A patch of small, nonpolar side chains with an acidic residue among them poses a mixed chemical problem: a binder must cover the hydrocarbon while accommodating a carboxylate and exposed backbone groups. The site examined here has this character and lies mostly in loops of a ferredoxin family protein from Acidithiobacillus. The binder is a nanobody, numbered sequentially along its chain. All structures and binding effects described are computational predictions, not measurements.

Target, possibly one domain of the full protein: MPHVITENCIMCRYGSCVDVCPVVCFHEGPNFMTIDPAECVDCGICVNACEANAIFPAAQLPPSLAHYQRLNEALSAVWPLVIEASGPLTDADAWNGAIGKLQHLVGRMNHSGG

Starting nanobody: QVQLQESGGGLVQAGGSLRLSCAASGQTFGINYMGWFRQAPGKEREFVALIILSTGKTYYADSVQGRFTISRDNAETTVYLQMNSLKPEDTAVYYCAAQQLLGYSRGRATRYWGQGTQVTVSS

Modelled complex:
């Protein structure tokens, strides 16, 4: 089972996970990072590197965050694969721990309209 | 196109040692890592060890840290897994894997698998 990046990464995107990952499995969006489940080796090294504490093994994903599993897969299909993260967003520290961040996700594809 | 050929599996008693080999052939340009995964009956495939070919840096699952050593042949695209202090829990089919990177920002990594080699550790 791969690891999954979840809600607290939104608006933070610290990127330390990219630095410690032994494989190339991270895709970078405008304000979020995703793990491609096909590329992840499930080693867990990224969990403690994430300043937002946003990364869970899929098997330990809290039910309230379960939808991030498919979101990681879907966004990894359209966002660029990165070897080097762009760095934390300007206001990452202020957004770290904020609630209800899914509404702030930029660049996702959905059918609900604007 | 990358082909992976494993060898070295077999039956060994608990506490024993075994060495697996995996040779990559075909279009091996752009391989980032080679490594080993394993799958026990009724369980999902799990990561065991990998080595980054460009740097030689190695990574291990917690369950094998200190007992298994991954290494590579400098002259060829071949990796080895030295398995020491084997336990019955290490019984599994061991798969060699390689991640090939084609293209920068638009490429998805392609992961290739060997056919697997059985390792059985008897108590």
């Amino acid at each position: 089972m791969p690891h999954v990046i979840t809600e607290n990464c939104i608006m933070c995107r610290y990127g330390s996970c990219v630095d410690v990952c032994p494989v190339v499995c991270f895709h970078e969006g405008p304000n979020f990072m995703t793990i491609d489940p096909a590329e992840c080796v499930d080693c867990g090294i990224c969990v403690n590197a994430c300043e937002a504490n946003a990364i869970f093994p899929a098997a330990q994903l809290p039910p309230s965050l379960a939808h991030y599993q498919r979101l990681n897969e879907a966004l990894s299909a359209v966002w660029p694969l990165v070897i080097e993260a762009s760095g934390p967003l300007t206001d990452a520290d202020a957004w770290n721990g904020a609630i209800g961040k899914l509404q702030h996700l930029v660049g996702r594809m959905n059918h609900s309209g604007g | 196109q990358v082909q992976l050929q494993e060898s070295g599996g077999g039956l060994v008693q608990a506490g024993g040692s075994l060495r697996l080999s995996c040779a990559a052939s075909g279009q091996t340009f752009g391989i980032n890592y080679m490594g080993w995964f394993r799958q026990a009956p009724g369980k999902e495939r799990e990561f065991v060890a990998l080595i980054i070919l460009s740097t030689g840096k190695t990574y291990y699952a917690d369950s094998v840290q200190g007992r298994f050593t991954i290494s590579r042949d400098n002259a060829e695209t071949t990796v080895y897994l030295q398995m020491n202090s084997l336990k019955p829990e290490d019984t599994a089919v061991y798969y060699c894997a390689a991640q090939q990177l084609l293209g920068y920002s638009r490429g998805r990594a392609t992961r290739y698998w060997g056919q697997g080699t059985q390792v059985t550790v008897s108590s």

At the outset, the nanobody's framework covers target Val41, CDR2 meets Pro22, CDR1 meets Val23, and CDR3 reaches Val24, Glu39 and Ile83. Each variant is built on the current lead and compared with it. Mutations always refer to the nanobody.

Arg111Glu reverses the charge of a CDR3 residue that hydrogen-bonds to the backbone of target Ala38 and Cys40. Predicted binding is reduced, and no reliable pose emerges. Glutamate cannot donate those bonds and would probably be repelled by the nearby target Glu39.

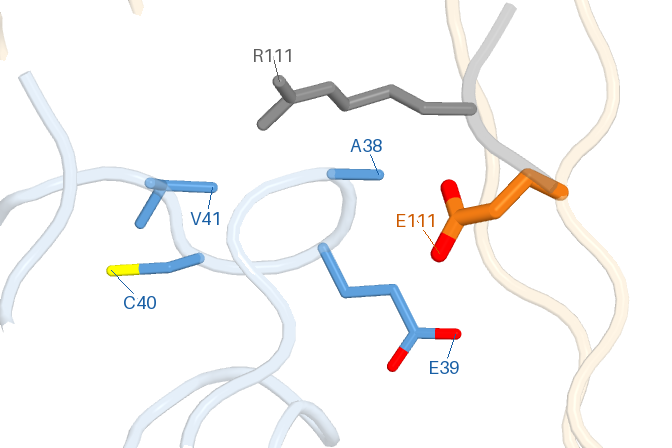
Arg111Glu beside target Ala38, Glu39, Cys40 and Val41, with the old side chain gray, the new one orange and target residues blue, as in all close-ups. Dashes in these pictures mark polar contacts in a single prediction; the text counts only contacts that most of the models share.

Ile52Tyr alters a CDR2 side chain resting on target Pro22. The variant scores far below the current lead. Its placement is uncertain, but an aromatic ring may be too bulky for the space beside the proline.

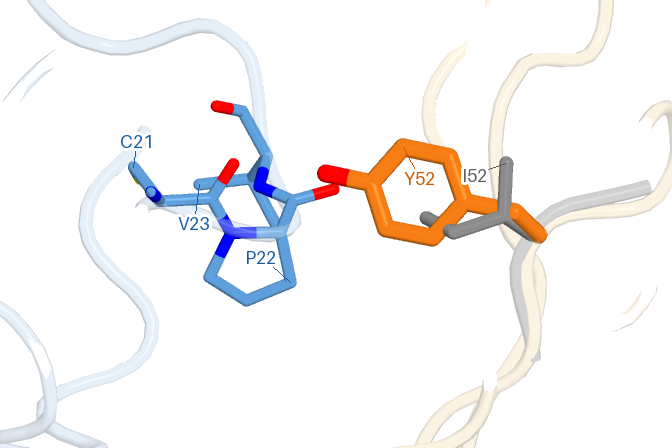
Ile52Tyr, overlaid on the earlier pose, near target Cys21, Pro22 and Val23.

Asn32His changes a CDR1 residue that only grazes target Pro22, Val23 and Val24. It comes out ahead in the prediction and becomes the current lead. His32 hydrogen-bonds to the Pro22 backbone and lies against both valines, so the imidazole plausibly supplies a polar group and useful flat surface together. Nanobody Gln99 also settles against Val24, while Ile52 loses Pro22 and Tyr104 loses Ile83.

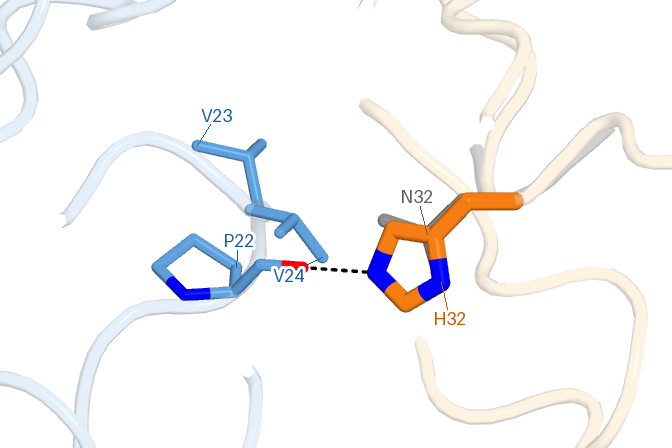
Asn32His with target Pro22, Val23 and Val24.

Tyr33Asn, Tyr59Val and Gly107Leu are introduced together. Tyr33 in CDR1 contacts target Val23, Tyr59 in CDR2 covers Pro22 and Ile45, and Gly107 in CDR3 scarcely reaches Leu81. Predicted binding is improved, and all three are carried forward. Asn33 makes only faint contact, Val59 keeps Pro22 alone, and Leu107 meets both Leu81 and Ile83. Nanobody Ile52 regains Pro22, although His32 and Arg111 lose their backbone bonds to Pro22 and Ala38, respectively. The added nonpolar contact may help, but this variant cannot apportion the credit.

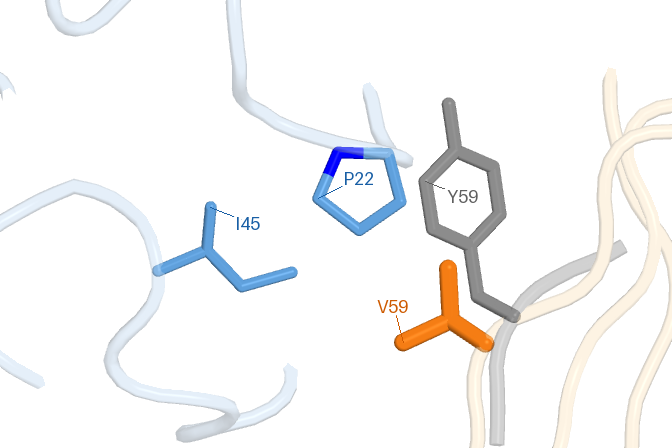
Tyr59Val with target Pro22 and Ile45.

Gln99Trp replaces a CDR3 residue that lies against target Val24 and hydrogen-bonds to both its backbone and Glu39. The mutation is predicted to be severely damaging, and the complex has no dependable pose. A rigid indole probably cannot fit where the slender amide does or reproduce its bonds.

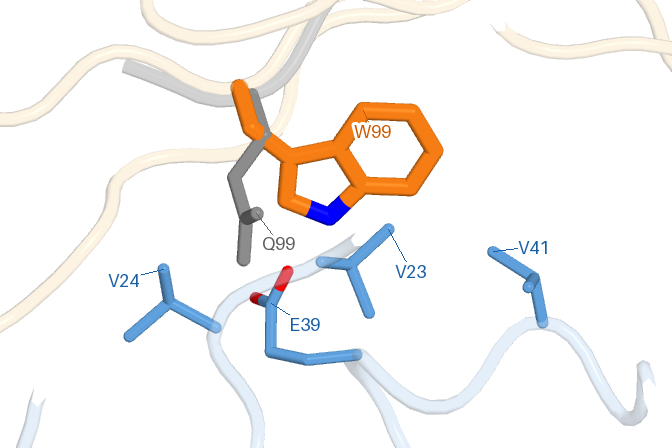
Gln99Trp, overlaid on the earlier pose, among target Val23, Val24, Glu39 and Val41.

Arg108Asn, Ala109His and Arg111Glu form a combined CDR3 variant. Arg108 brushes target Leu81, Ala109 brushes Glu39 and Leu81, and Arg111 now forms a salt bridge with Glu39 and a hydrogen bond to its backbone. The combination falls far behind in the prediction. Its contacts cannot be assigned. Arg111Glu, already unfavorable alone, is a likely contributor, which leaves the effects of the other two unknown.

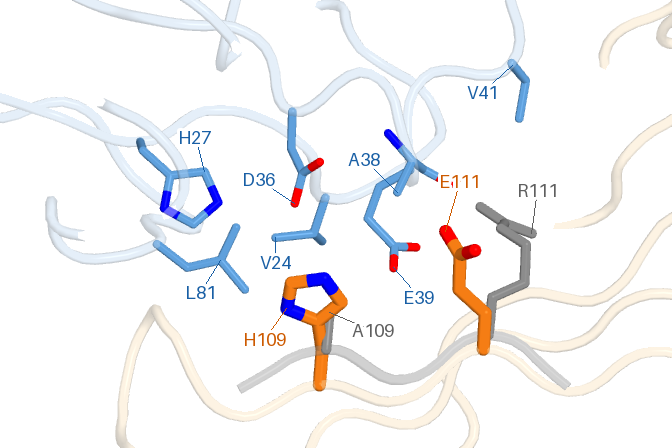
Arg111Glu and Ala109His, overlaid on the earlier pose, with target residues including Val24, Glu39 and Leu81.

Ile52Arg, Gln99Arg and Leu107Gly affect the contacts with target Pro22, with Val24 and Glu39, and with Leu81 and Ile83, respectively. Predicted binding is sharply reduced, with no trustworthy pose. Placing long, charged side chains against largely nonpolar surface could be costly, as could removing the leucine, and these effects cannot be separated here.

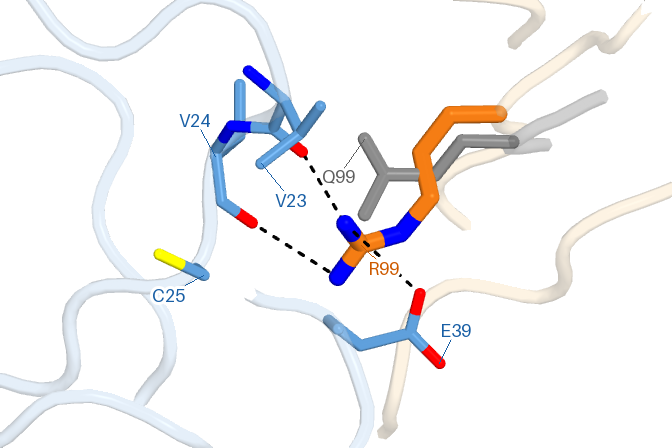
Gln99Arg near target Val23, Val24, Cys25 and Glu39.

Arg111Asn puts a short, neutral amide in place of the arginine paired with target Glu39. This variant scores below the current lead. Asn111 still hydrogen-bonds to Glu39, which suggests that a neutral bond does not fully replace the salt bridge.

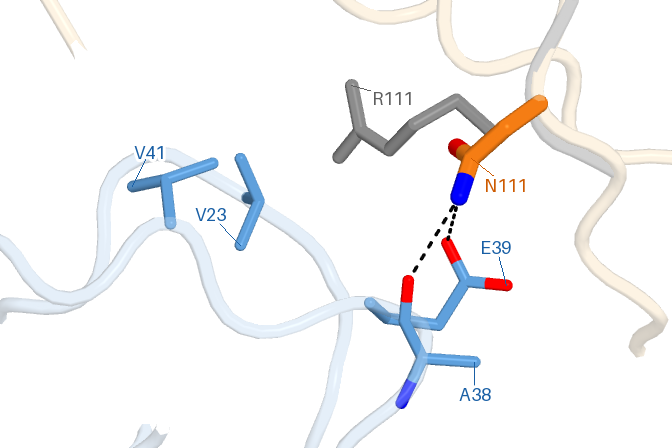
Arg111Asn with target Val23, Ala38, Glu39 and Val41.

Arg111His offers target Glu39 an imidazole instead of the same arginine. The predicted damage is large, and the binding geometry is unresolved. Histidine is shorter and mostly uncharged at neutral pH, so it probably cannot sustain the ion pair, though that alone does not explain the size of the loss.

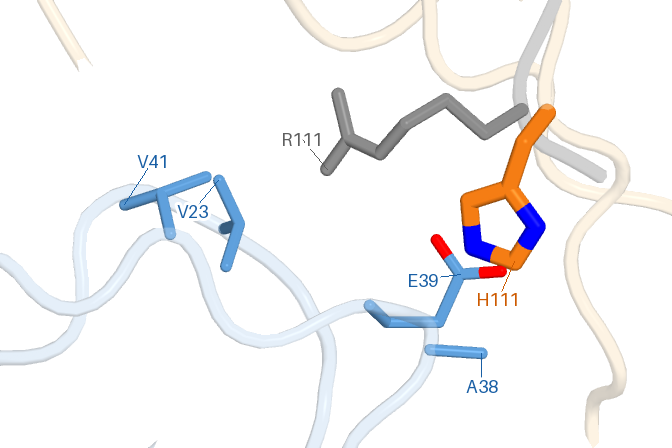
Arg111His, overlaid on the earlier pose, near target Val23, Ala38, Glu39 and Val41.

Ile52Met, Val59Tyr and Leu107Tyr enlarge or lengthen both CDR2 residues on target Pro22 and the CDR3 residue on Leu81 and Ile83. The variant comes out behind in the prediction. Met52 hardly reaches Pro22, whereas Tyr59 keeps it and recovers Ile45, and Tyr107 retains both partners. Looser contact at position 52 is a possible cause, but no mutation is isolated.

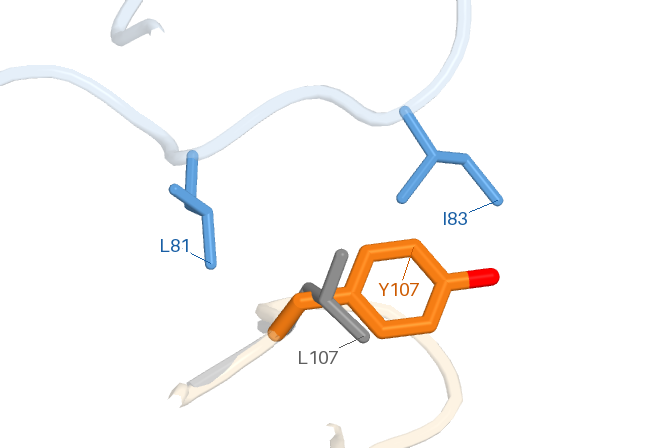
Leu107Tyr with target Leu81 and Ile83.

Asn33Thr, Leu107Pro and Arg111Thr change a residue that skims target Pro22 and Val23, the leucine on Leu81 and Ile83, and the partner of Glu39. Together they reduce predicted binding. Thr33 hydrogen-bonds to the Pro22 backbone and contacts Pro22 and Val23, and nanobody Gln99 also gains Val23. However, Pro107 loses Ile83, and Thr111 offers Glu39 only a neutral hydrogen bond. These losses seem to outweigh the gains.

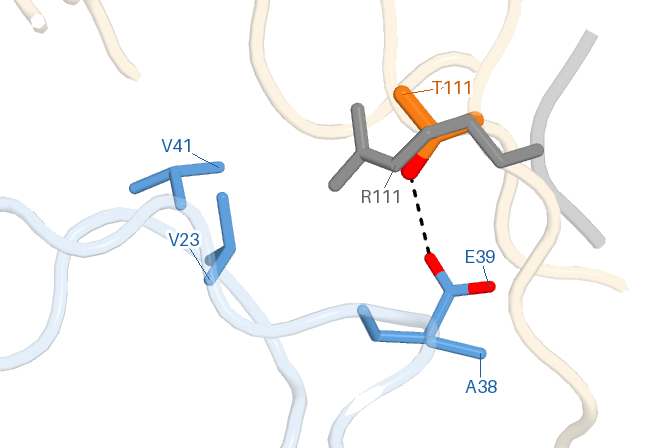
Arg111Thr with target Val23, Ala38, Glu39 and Val41.

Leu107Gly, on its own, removes the side chain lying against target Leu81 and Ile83. It scores below the current lead. Gly107 is left with only a trace of contact with Leu81. This isolates a contribution from the leucine, most likely through burial of nonpolar surface.

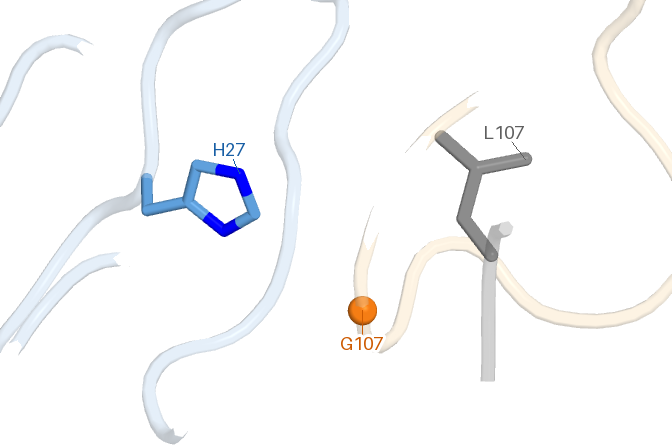
Leu107Gly, with the earlier nanobody overlaid on the new pose and target His27 drawn.

Asn33Gln, Arg108Pro and Arg111Tyr alter marginal contacts with target Pro22, Val23 and Leu81, along with the salt bridge to Glu39. The set is predicted to be highly damaging and yields no credible pose. Loss of the charge at position 111 probably contributes, and proline may also distort CDR3.

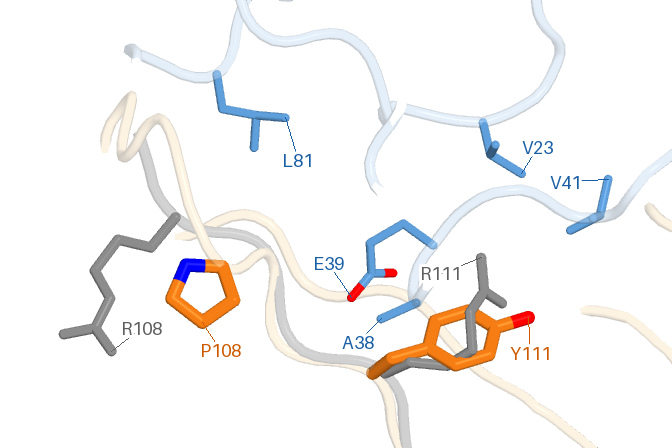
Arg111Tyr and Arg108Pro, overlaid on the earlier pose, near target Val23, Ala38, Glu39, Val41 and Leu81.

Ala109Met extends a CDR3 side chain that only just reaches target Glu39 and Leu81. The mutation is predicted to be advantageous and is retained in the current lead. Met109 lies against Val24 and Glu39, apparently filling space that alanine leaves open. Nanobody Leu107 gives up Leu81, and Arg111 loses its bond to the Glu39 backbone but keeps the salt bridge.

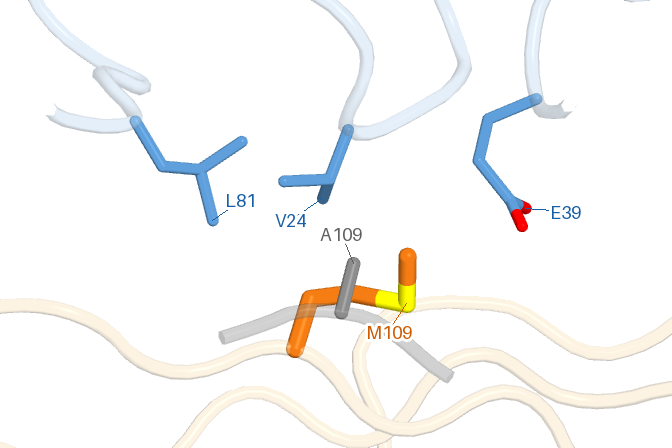
Ala109Met with target Val24, Glu39 and Leu81.

Tyr104Glu introduces a charge at a CDR3 position that no longer has a steady target contact. Predicted binding is essentially unchanged, and the current lead is kept. Glu104 also makes no consistent contact, as expected for a position outside the interface.

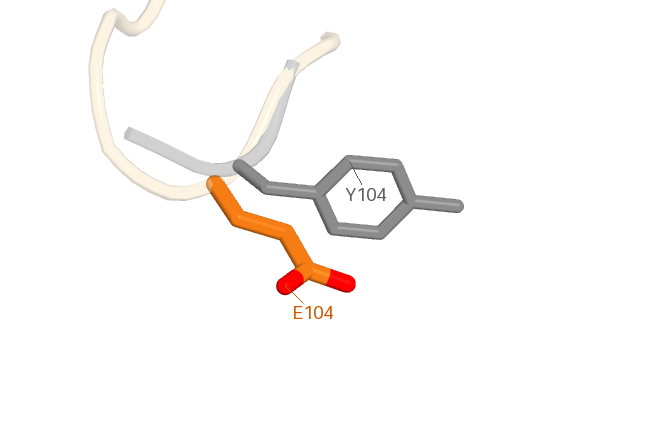
Tyr104Glu, with no target residue close enough to be drawn.

Leu50Ile, Leu101Asp and Arg108Tyr change the CDR2 residue on target Val41, a CDR3 residue spanning Val24 and Ile83, and another that brushes Leu81. The variant scores far below the current lead. Ile50 keeps Val41 and adds Pro22, Tyr108 remains peripheral, and Asp101 loses Val24 and nearly loses Ile83. Elsewhere in the nanobody, Asn33 gains Val23 and Val59 gains Cys43, while Met109 loses Glu39. A carboxylate facing nonpolar side chains is the most plausible cause, although it is not tested alone.

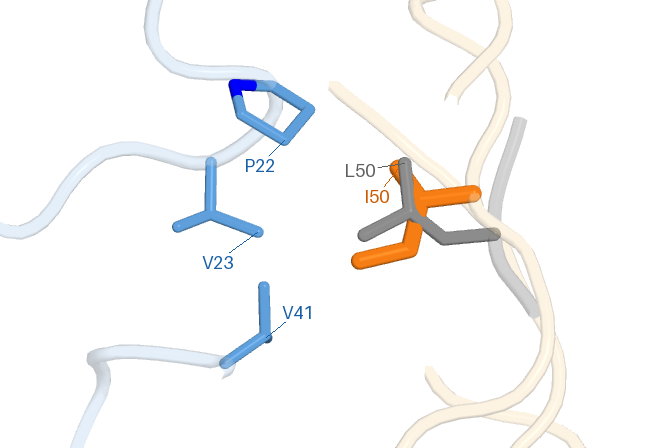
Leu50Ile with target Pro22, Val23 and Val41.

Arg111Lys exchanges the arginine paired with target Glu39 for another basic residue. It is predicted to be tolerated, scoring about level with the current lead, which keeps its arginine. Lys111 preserves the salt bridge, implying that positive charge and reach matter more here than the guanidinium group itself.

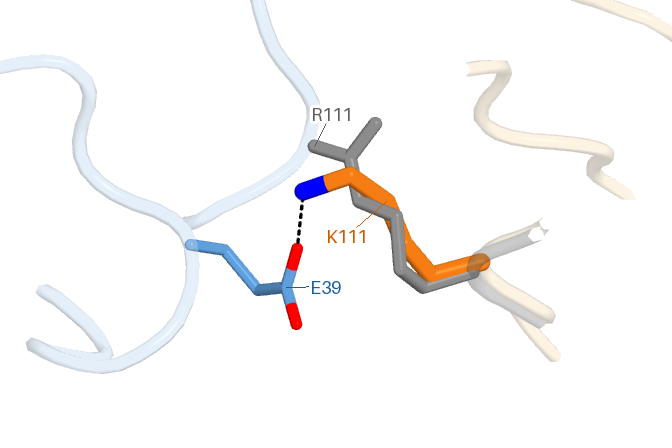
Arg111Lys with target Glu39.

The best design overall carries Asn32His, Tyr33Asn, Tyr59Val, Gly107Leu and Ala109Met. It scores far above the starting nanobody, and its interface is predicted with confidence.

Final nanobody: QVQLQESGGGLVQAGGSLRLSCAASGQTFGIHNMGWFRQAPGKEREFVALIILSTGKTVYADSVQGRFTISRDNAETTVYLQMNSLKPEDTAVYYCAAQQLLGYSRLRMTRYWGQGTQVTVSS

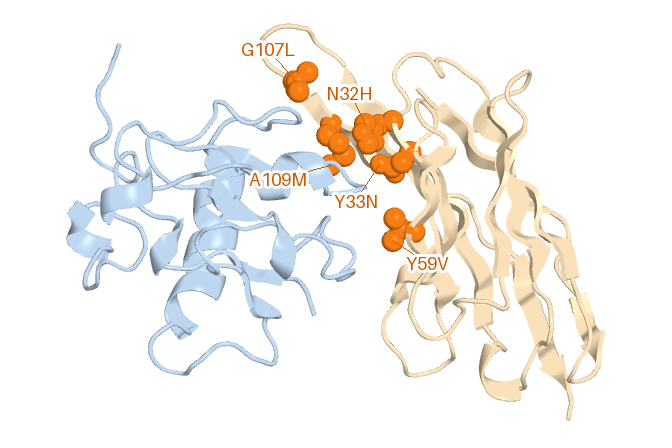
The final complex, with the target pale blue, the nanobody pale orange and side chains that differ from the start shown as orange spheres.

For this target, the predictions favor close nonpolar coverage combined with specific polar partners for Glu39. That acid is best met by arginine or lysine at nanobody position 111 and by Gln99, which also bonds to the Val24 backbone. Target Val24 is covered by His32, Gln99, Leu101 and Met109, with histidine at 32 and methionine at 109 each preferred to the smaller original residue. Target Ile83 is served by leucines at 101 and 107, and Pro22 by the compact, branched Ile52 and Val59. Phe37, Phe47 and Leu50 cover target Val41, though none is tested individually, and position 104 accepts a change in charge.

The predictions argue against an acidic or neutral residue at 111, a bulky aromatic at 52 or 99, and glycine at 107. With less certainty, because the evidence comes from combined mutations, they also disfavor charged side chains at 52, 99 and 101.